The target is a DNA-binding Xre family transcriptional regulator from Weeksellaceae.

Target sequence: MEILRIKEVAKLKGYSLEDISSKLGISYVALYKKLKTAKLDTLKEIAEILQCDIHELLEPGSQYAHFYDPKTEEWLGIRKR

Starting antibody Fv, numbered sequentially along each chain: VH: QVQLQESGPGLVKPSETLSLTCTVSGFSISRNFWHWVRQAPGKGLEWLGVIGGKGNKNYNTPFTSRLTISVDTSKNQFSLKLSSVTAADTAVYYCARGGAGRFLHWGQGTLVTVSS VL: EIVLTQSPDFQSVTPKEKVTITCRASQSVSTNLHWYQQKPDQSPKLLIKHVSELVSGIPSRFSGSGSGTDFTLTINSLEAEDAATYYCQQGKNMQSTFGQGTKLEIK

Folding the sequences together gives this model.
């Protein structure tokens, strides 16, 4: 079960995973490995690169969803469906 | 509502620095991407650069030596400085909000004329 | 640098007709392709994001399609208020570029 949605959020913000790895000063392969067992400090760095809240990077369970304002595209949080 | 408002001098002399400020209301500047885009009279749109609210930035390549974009989170503002201007820098300057690579909200634009 | 080339530069069209504007990228932009409308003396307005996603409040007569390097904006029954200049824009790698624009006028 995936607990992170880094690729999806990066895409929403206009980034690729290669862009993130470049900003972190590591290879794409190294980033991929880091994301399998990501530390909270790594997630913090990625959230700063993407200019988003760290919670936006989490995959919700099937009964929850991320909500975005359709007019402003602002992230509104994770809420029960 | 989200509003972006450009402010600054409408006339700048050649070789001087063009300086503009965008004041943002309705959003915190710290969690968004903020862009400058310009349009010379009768011409198309030209992207100048982007800054994230925490200082992450990127400039359009031809402008890297002349352009500075900065953010002031306490005033909810971001700014543009373009040094060594010529008549070719005469344009309407827009500030905009969006993701790192698209522009959802735009200011009204402000005309800056570079003339002696 | 990724160059976006729009076609046509200018088109004069009759109301209720279908209008198609193309945008070609010099290299793949994947789905990072967006469309804007700009009316005279106004700021640009985002119409379509990520190739085909209609922005909230934009009429459904606007649609977008394509992928990679070839993209199309379609207006399925032109209204008089659609007279404007249209731009495609890509934002890959935080290095945005715009197409040169397509001006639509009403006959």

Every structure and effect described here is a computed prediction, and none was measured.

## Design 1: heavy F33Y and R102K

Heavy F33Y with R102K ranked lower than the starting design, which remained the incumbent. In CDR-H1, F33 had packed against target Y15, L50 and Q51. In CDR-H3, R102 had made a hydrogen bond to the target L12 backbone and a salt bridge to E73, a double role that lysine may struggle to fill. The mutant could not be placed reliably, so its contacts are unknown.

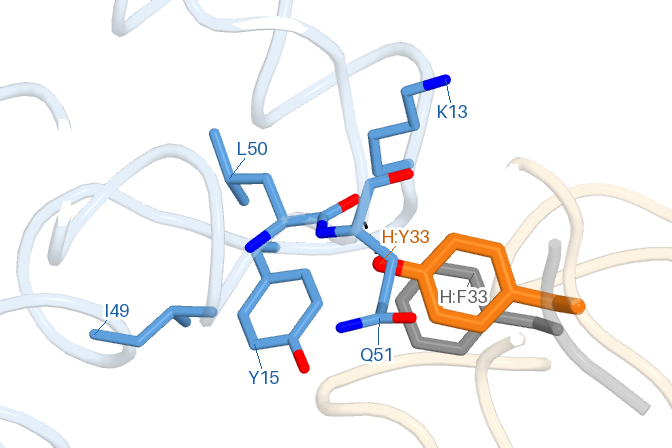
Heavy F33Y near target Y15, L50 and Q51, with the old side chain gray, the new one orange and target residues blue. Only one of the repeated predictions is pictured each time, with dashes for its possible hydrogen bonds; a bond that most other predictions lack is treated as absent in the text.

## Design 2: heavy F33Y and L104R

Pairing heavy F33Y with L104R also reduced predicted binding. L104, in CDR-H3, had rested against target T72 and E73. Again no dependable complex emerged. The shared tyrosine is a suspect, but neither design isolated it.

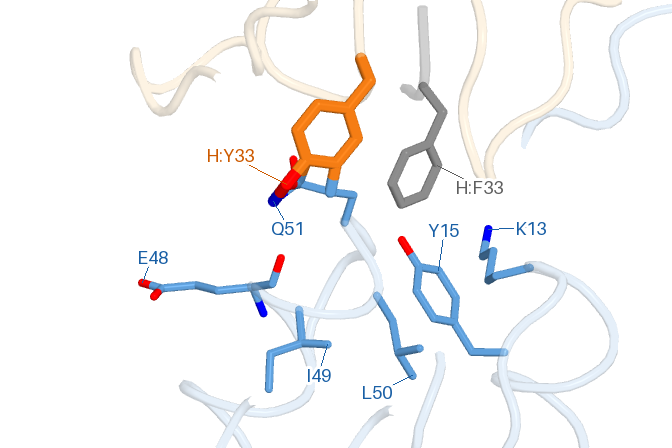
Heavy F33Y among target K13, Y15 and E48 to Q51.

## Design 3: heavy R31I and R102L

With heavy R31I and R102L, the antibody was predicted to bind more weakly. R31, in CDR-H1, had formed a salt bridge with target D53, as heavy R102 had with target E73. Hydrophobic side chains cannot pair with these acids, a plausible cost, although the new structure was too uncertain to interpret.

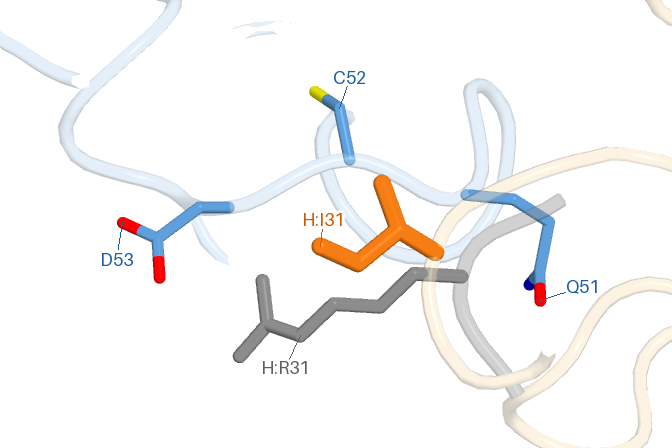
Heavy R31I beside target Q51, C52 and D53.

## Design 4: light T31D and S96L

Light T31D and S96L greatly improved predicted binding, and both were carried forward in a new incumbent. In CDR-L1, T31 had only grazed target K11, whereas the negatively charged aspartate formed a salt bridge with it. Hydrogen bonds also appeared from light H50 to the target K11 backbone and from heavy N58 to target K23.

Light position 96, in CDR-L3, made no lasting target contact as either residue. The new charge pair is the more obvious explanation, but the leucine may have helped indirectly.

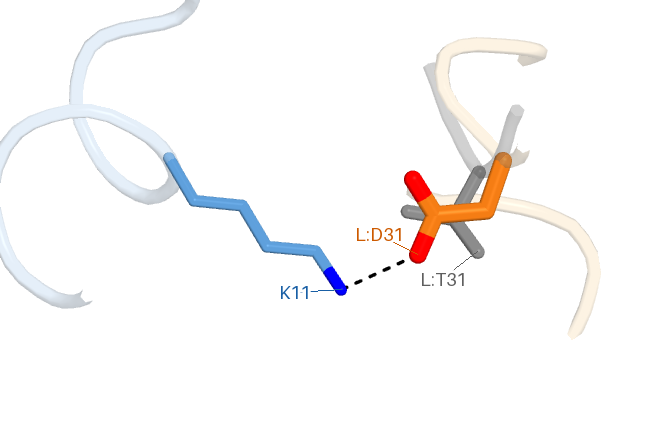
Light T31D beside target K11.

## Design 5: heavy N56P

Heavy N56P left predicted binding essentially unchanged and was not kept. This CDR-H2 asparagine had lightly touched target Y15, I49 and Q51. Proline packed against the last two, and the heavy K57 backbone gained a hydrogen bond to target K23. The loop apparently tolerated a rigid residue, but the added contacts brought no clear benefit.

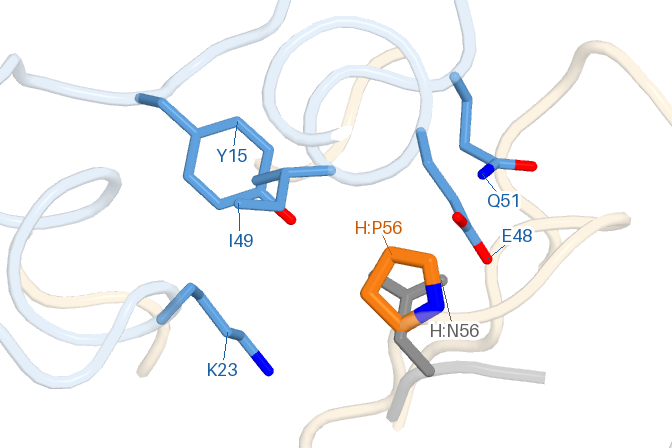
Heavy N56P with target Y15, K23, I49 and Q51.

## Design 6: heavy G53N and light G91L

The combination of heavy G53N and light G91L ranked below the incumbent. Both glycines had made only glancing contact. Heavy N53, in CDR-H2, now hydrogen-bonded through its backbone to target Q51, while light L91, in CDR-L3, leaned on target G14.

Despite further gains elsewhere, packing was lost between heavy F33 and target Y15, heavy L104 and target T72, and light S56 and target P70. The added bulk may have shifted how the antibody sat.

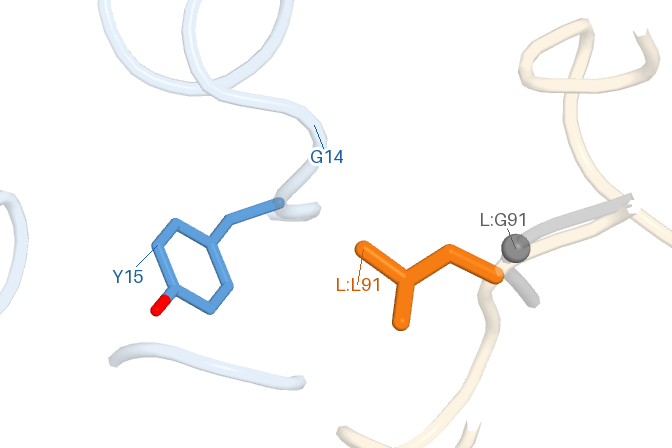
Light G91L near target G14 and Y15.

## Design 7: light G91A and M94I

Predicted binding was sharply reduced by light G91A with M94I. Locally, these CDR-L3 mutations changed little: position 91 still brushed target G14, and position 94 still packed against target Y15. Farther away, some contacts formed, while light H50 let go of target K11 and heavy F27 left target T72. The contacts do not clearly explain so large a drop.

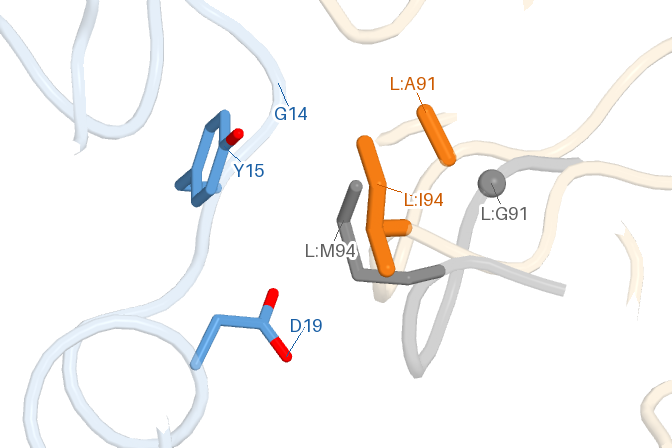
Light M94I and G91A with target G14, Y15 and D19.

## Design 8: heavy R97Y

Heavy R97Y, a single mutation in CDR-H3, ranked far lower. Tyrosine preserved the hydrogen bond to the target T72 backbone and added packing there. Heavy H105, however, traded its own packing on that threonine for a bond to the target K71 backbone, and light H50 lost its bond to target K11. The ring may have crowded the site, or arginine's charge may matter near target E73 and E74.

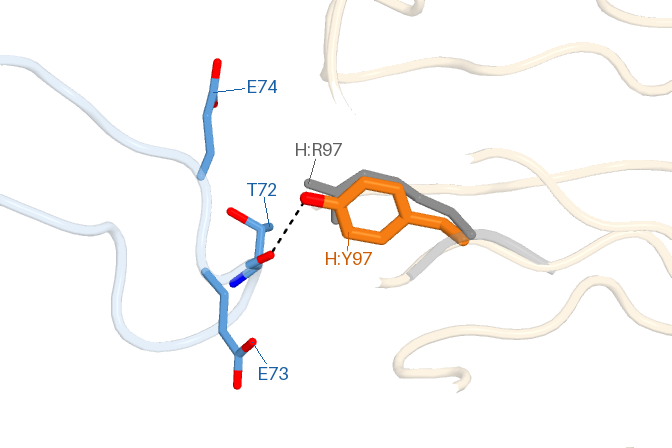
Heavy R97Y beside target T72, E73 and E74.

## Design 9: light N93S

The light N93S variant was predicted to bind much more weakly. In CDR-L3, N93 had just reached target D19, while the shorter serine made no consistent contact. Heavy N58 also lost its hydrogen bond to target K23. These modest changes leave the size of the penalty unexplained, though the asparagine might support the loop's shape.

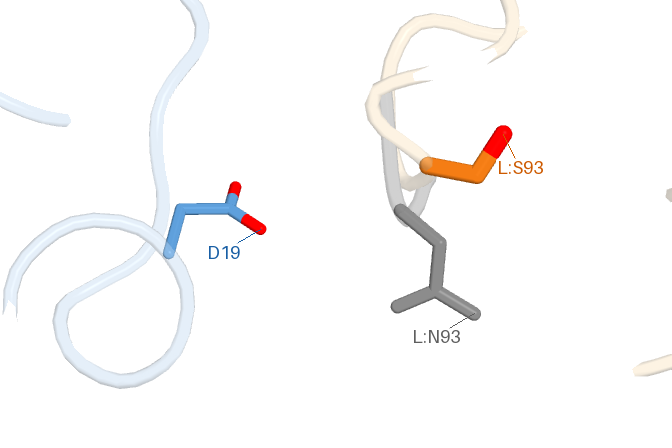
Light N93S near target D19.

## Design 10: heavy S30N and G101M

Together, heavy S30N and G101M ranked far below the incumbent. Position 30, in CDR-H1, gave up a backbone hydrogen bond to target Q51, while the CDR-H3 methionine added packing against target G14 and Y15. Among other rearrangements, light H50 lost its hold on target K11 and heavy N58 its bond to target K23. Those losses may have outweighed the new packing.

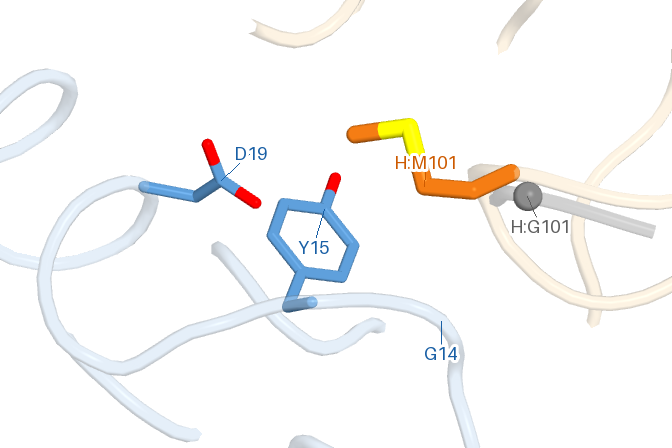
Heavy G101M with target G14, Y15 and D19.

## Design 11: heavy G52N and K54N

Heavy G52N and K54N gave a design predicted to bind much more tightly, and it became the incumbent. In CDR-H2, N52 packed against target Q51, which glycine had scarcely reached. Position 54 stayed peripheral, skimming target E48 as well as Q51.

Their neighbors gained too: the heavy N32 backbone bonded to target Q51, and heavy N56 both packed against and hydrogen-bonded to target K23. The two compact polar residues may have settled the loop into a better fit, but their separate shares are unknown.

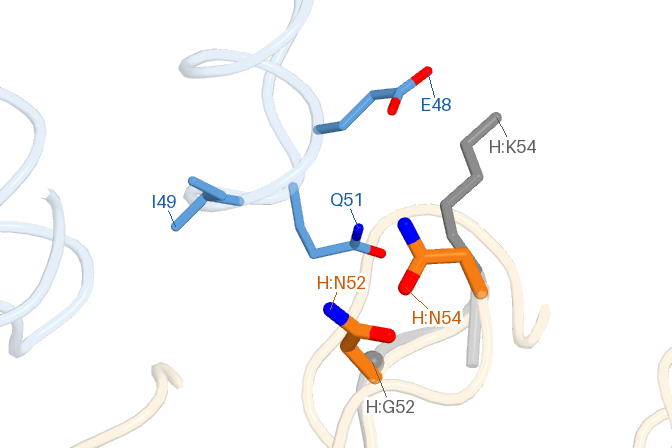
Heavy K54N and G52N beside target E48, I49 and Q51.

## Design 12: heavy R31Y and R102M

Against this new incumbent, heavy R31Y with R102M ranked far lower. No trustworthy complex was obtained. As in design 3, uncharged residues replaced the arginines paired with target D53 and E73, again suggesting that at least one of those salt bridges matters.

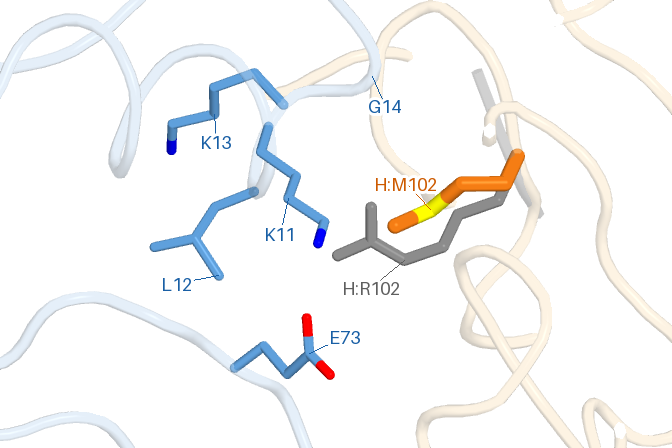
Heavy R102M with target K11 to G14 and E73.

## Design 13: heavy G101D

Heavy G101D improved predicted binding and joined the incumbent. Glycine had made only faint contact with target K13 and G14. Aspartate packed against target G14, and neighboring heavy A100 now did so too. No new salt bridge appeared, so the benefit may reflect a closer fit of CDR-H3 against this target loop.

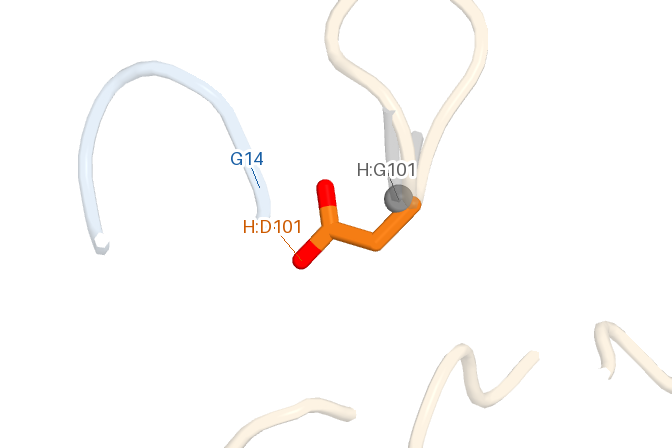
Heavy G101D beside target G14.

## Design 14: heavy A100R and light M94G

Combining heavy A100R with light M94G reduced predicted binding. The arginine retained alanine's backbone bond to target K13 and its packing on G14 and Y15, and added a salt bridge to target D19. Glycine, however, surrendered all of methionine's packing against target Y15, D19 and K23. Heavy F33 also parted from target L50, and heavy N56 from target K23. The new charge pair apparently could not compensate.

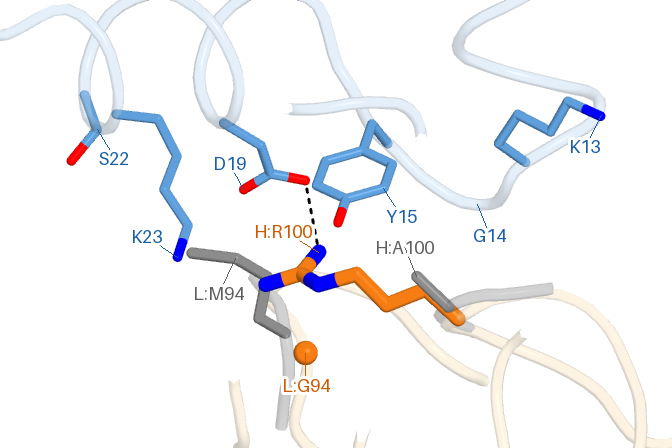
Heavy A100R and light M94G among target K13, G14, Y15, D19 and K23.

## Design 15: heavy S30T and N52Y

Heavy S30T plus N52Y ranked far lower than the incumbent. Threonine lost serine's slight contact with target Q51. Tyrosine still packed against that glutamine and added a hydrogen bond to target Y15. Yet heavy F33 again lost target L50 and heavy N56 lost target K23, suggesting that the surrounding fit had been disturbed.

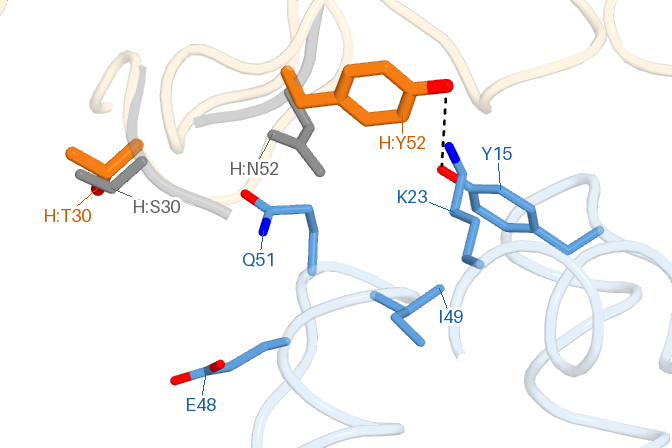
Heavy N52Y and S30T with target Y15, K23 and Q51.

## Design 16: heavy N52Y

On its own, heavy N52Y reduced predicted binding. The ring packed against target Y15 and Q51 and hydrogen-bonded to the former. Meanwhile, heavy G53 lost its backbone bond to target Q51, heavy N56 its bond to target K23, and heavy F33 its packing on target L50. Tyrosine seems too bulky to leave its neighbors in place. The steeper fall in design 15 suggests that heavy S30T added a cost there.

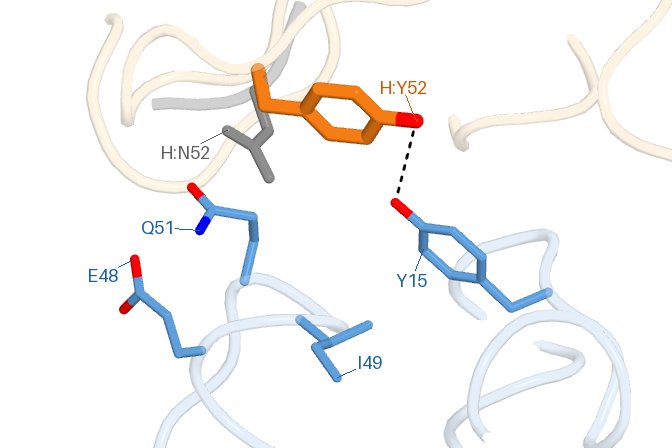
Heavy N52Y near target Y15, E48, I49 and Q51.

## Design 17: heavy N52R and R102W

Carrying heavy N52R and R102W, the antibody was predicted to bind far more weakly. Its position on the target was uncertain. A long, charged residue had replaced the asparagine against target Q51, and tryptophan could not reproduce the salt bridge to target E73. Either or both could be responsible.

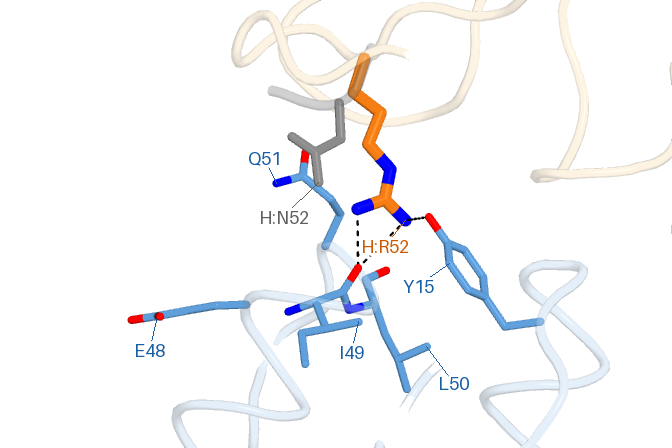
Heavy N52R among target Y15 and E48 to Q51.

## Design 18: heavy F33Y and D101N

Heavy F33Y with D101N greatly reduced predicted binding. Tyrosine hydrogen-bonded to target Y15 and the L50 backbone, but no longer packed against that leucine. Asparagine preserved the contact with target G14 while removing a negative charge. Elsewhere, heavy R31 lost its salt bridge to target D53, and heavy N56 disengaged from target K23. Every design containing F33Y ranked lower, though it was never tested alone.

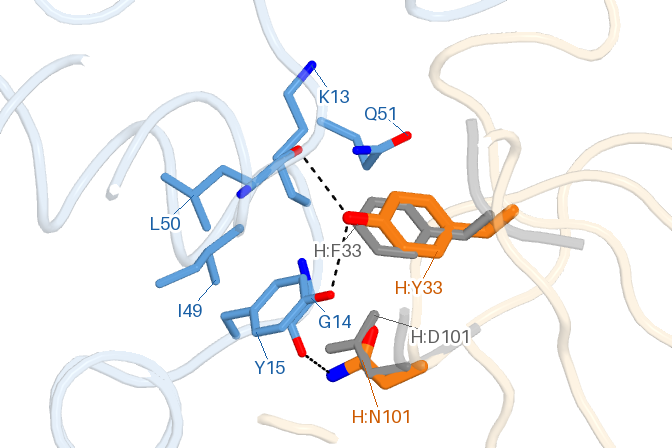
Heavy F33Y and D101N with target G14, Y15, L50 and Q51.

## The final incumbent

Design 13 ranked highest, far above the start. It carried light T31D and S96L together with heavy G52N, K54N and G101D, and its interface was modelled with confidence.

Final sequence: VH: QVQLQESGPGLVKPSETLSLTCTVSGFSISRNFWHWVRQAPGKGLEWLGVINGNGNKNYNTPFTSRLTISVDTSKNQFSLKLSSVTAADTAVYYCARGGADRFLHWGQGTLVTVSS VL: EIVLTQSPDFQSVTPKEKVTITCRASQSVSDNLHWYQQKPDQSPKLLIKHVSELVSGIPSRFSGSGSGTDFTLTINSLEAEDAATYYCQQGKNMQLTFGQGTKLEIK

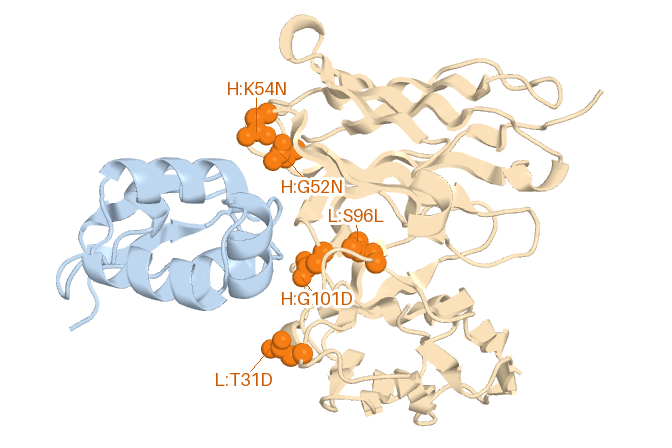
The whole final complex, with the target pale blue, the binder pale orange and side chains that differ from the start as orange spheres.

## What this target wants

The predictions favor complementary charges across the site: arginines at heavy 31 and 102 for target D53 and E73, and aspartate at light 31 for target K11. Along the target loop from P70 to E74, heavy F27, L104 and H105 supplied packing, and arginine was strongly preferred to tyrosine at heavy 97.

Around target Y15, they favor hydrophobic side chains at heavy F33, heavy A100 and light M94, with heavy D101 against target G14 and asparagine retained at light 93. In CDR-H2, they favor compact polar residues: heavy N52 against target Q51, heavy N54 by target E48, and heavy N56 and N58 bonded to target K23.

They argue against stripping out the interface arginines or placing bulky residues at heavy 52. Tyrosine at heavy 33 and replacements at light 91 and 94 also look unfavorable, though that evidence comes from paired mutations. Several lower-ranked designs gained a contact at the mutated position while losing others, so a mutation is best judged by its effect on the whole interface.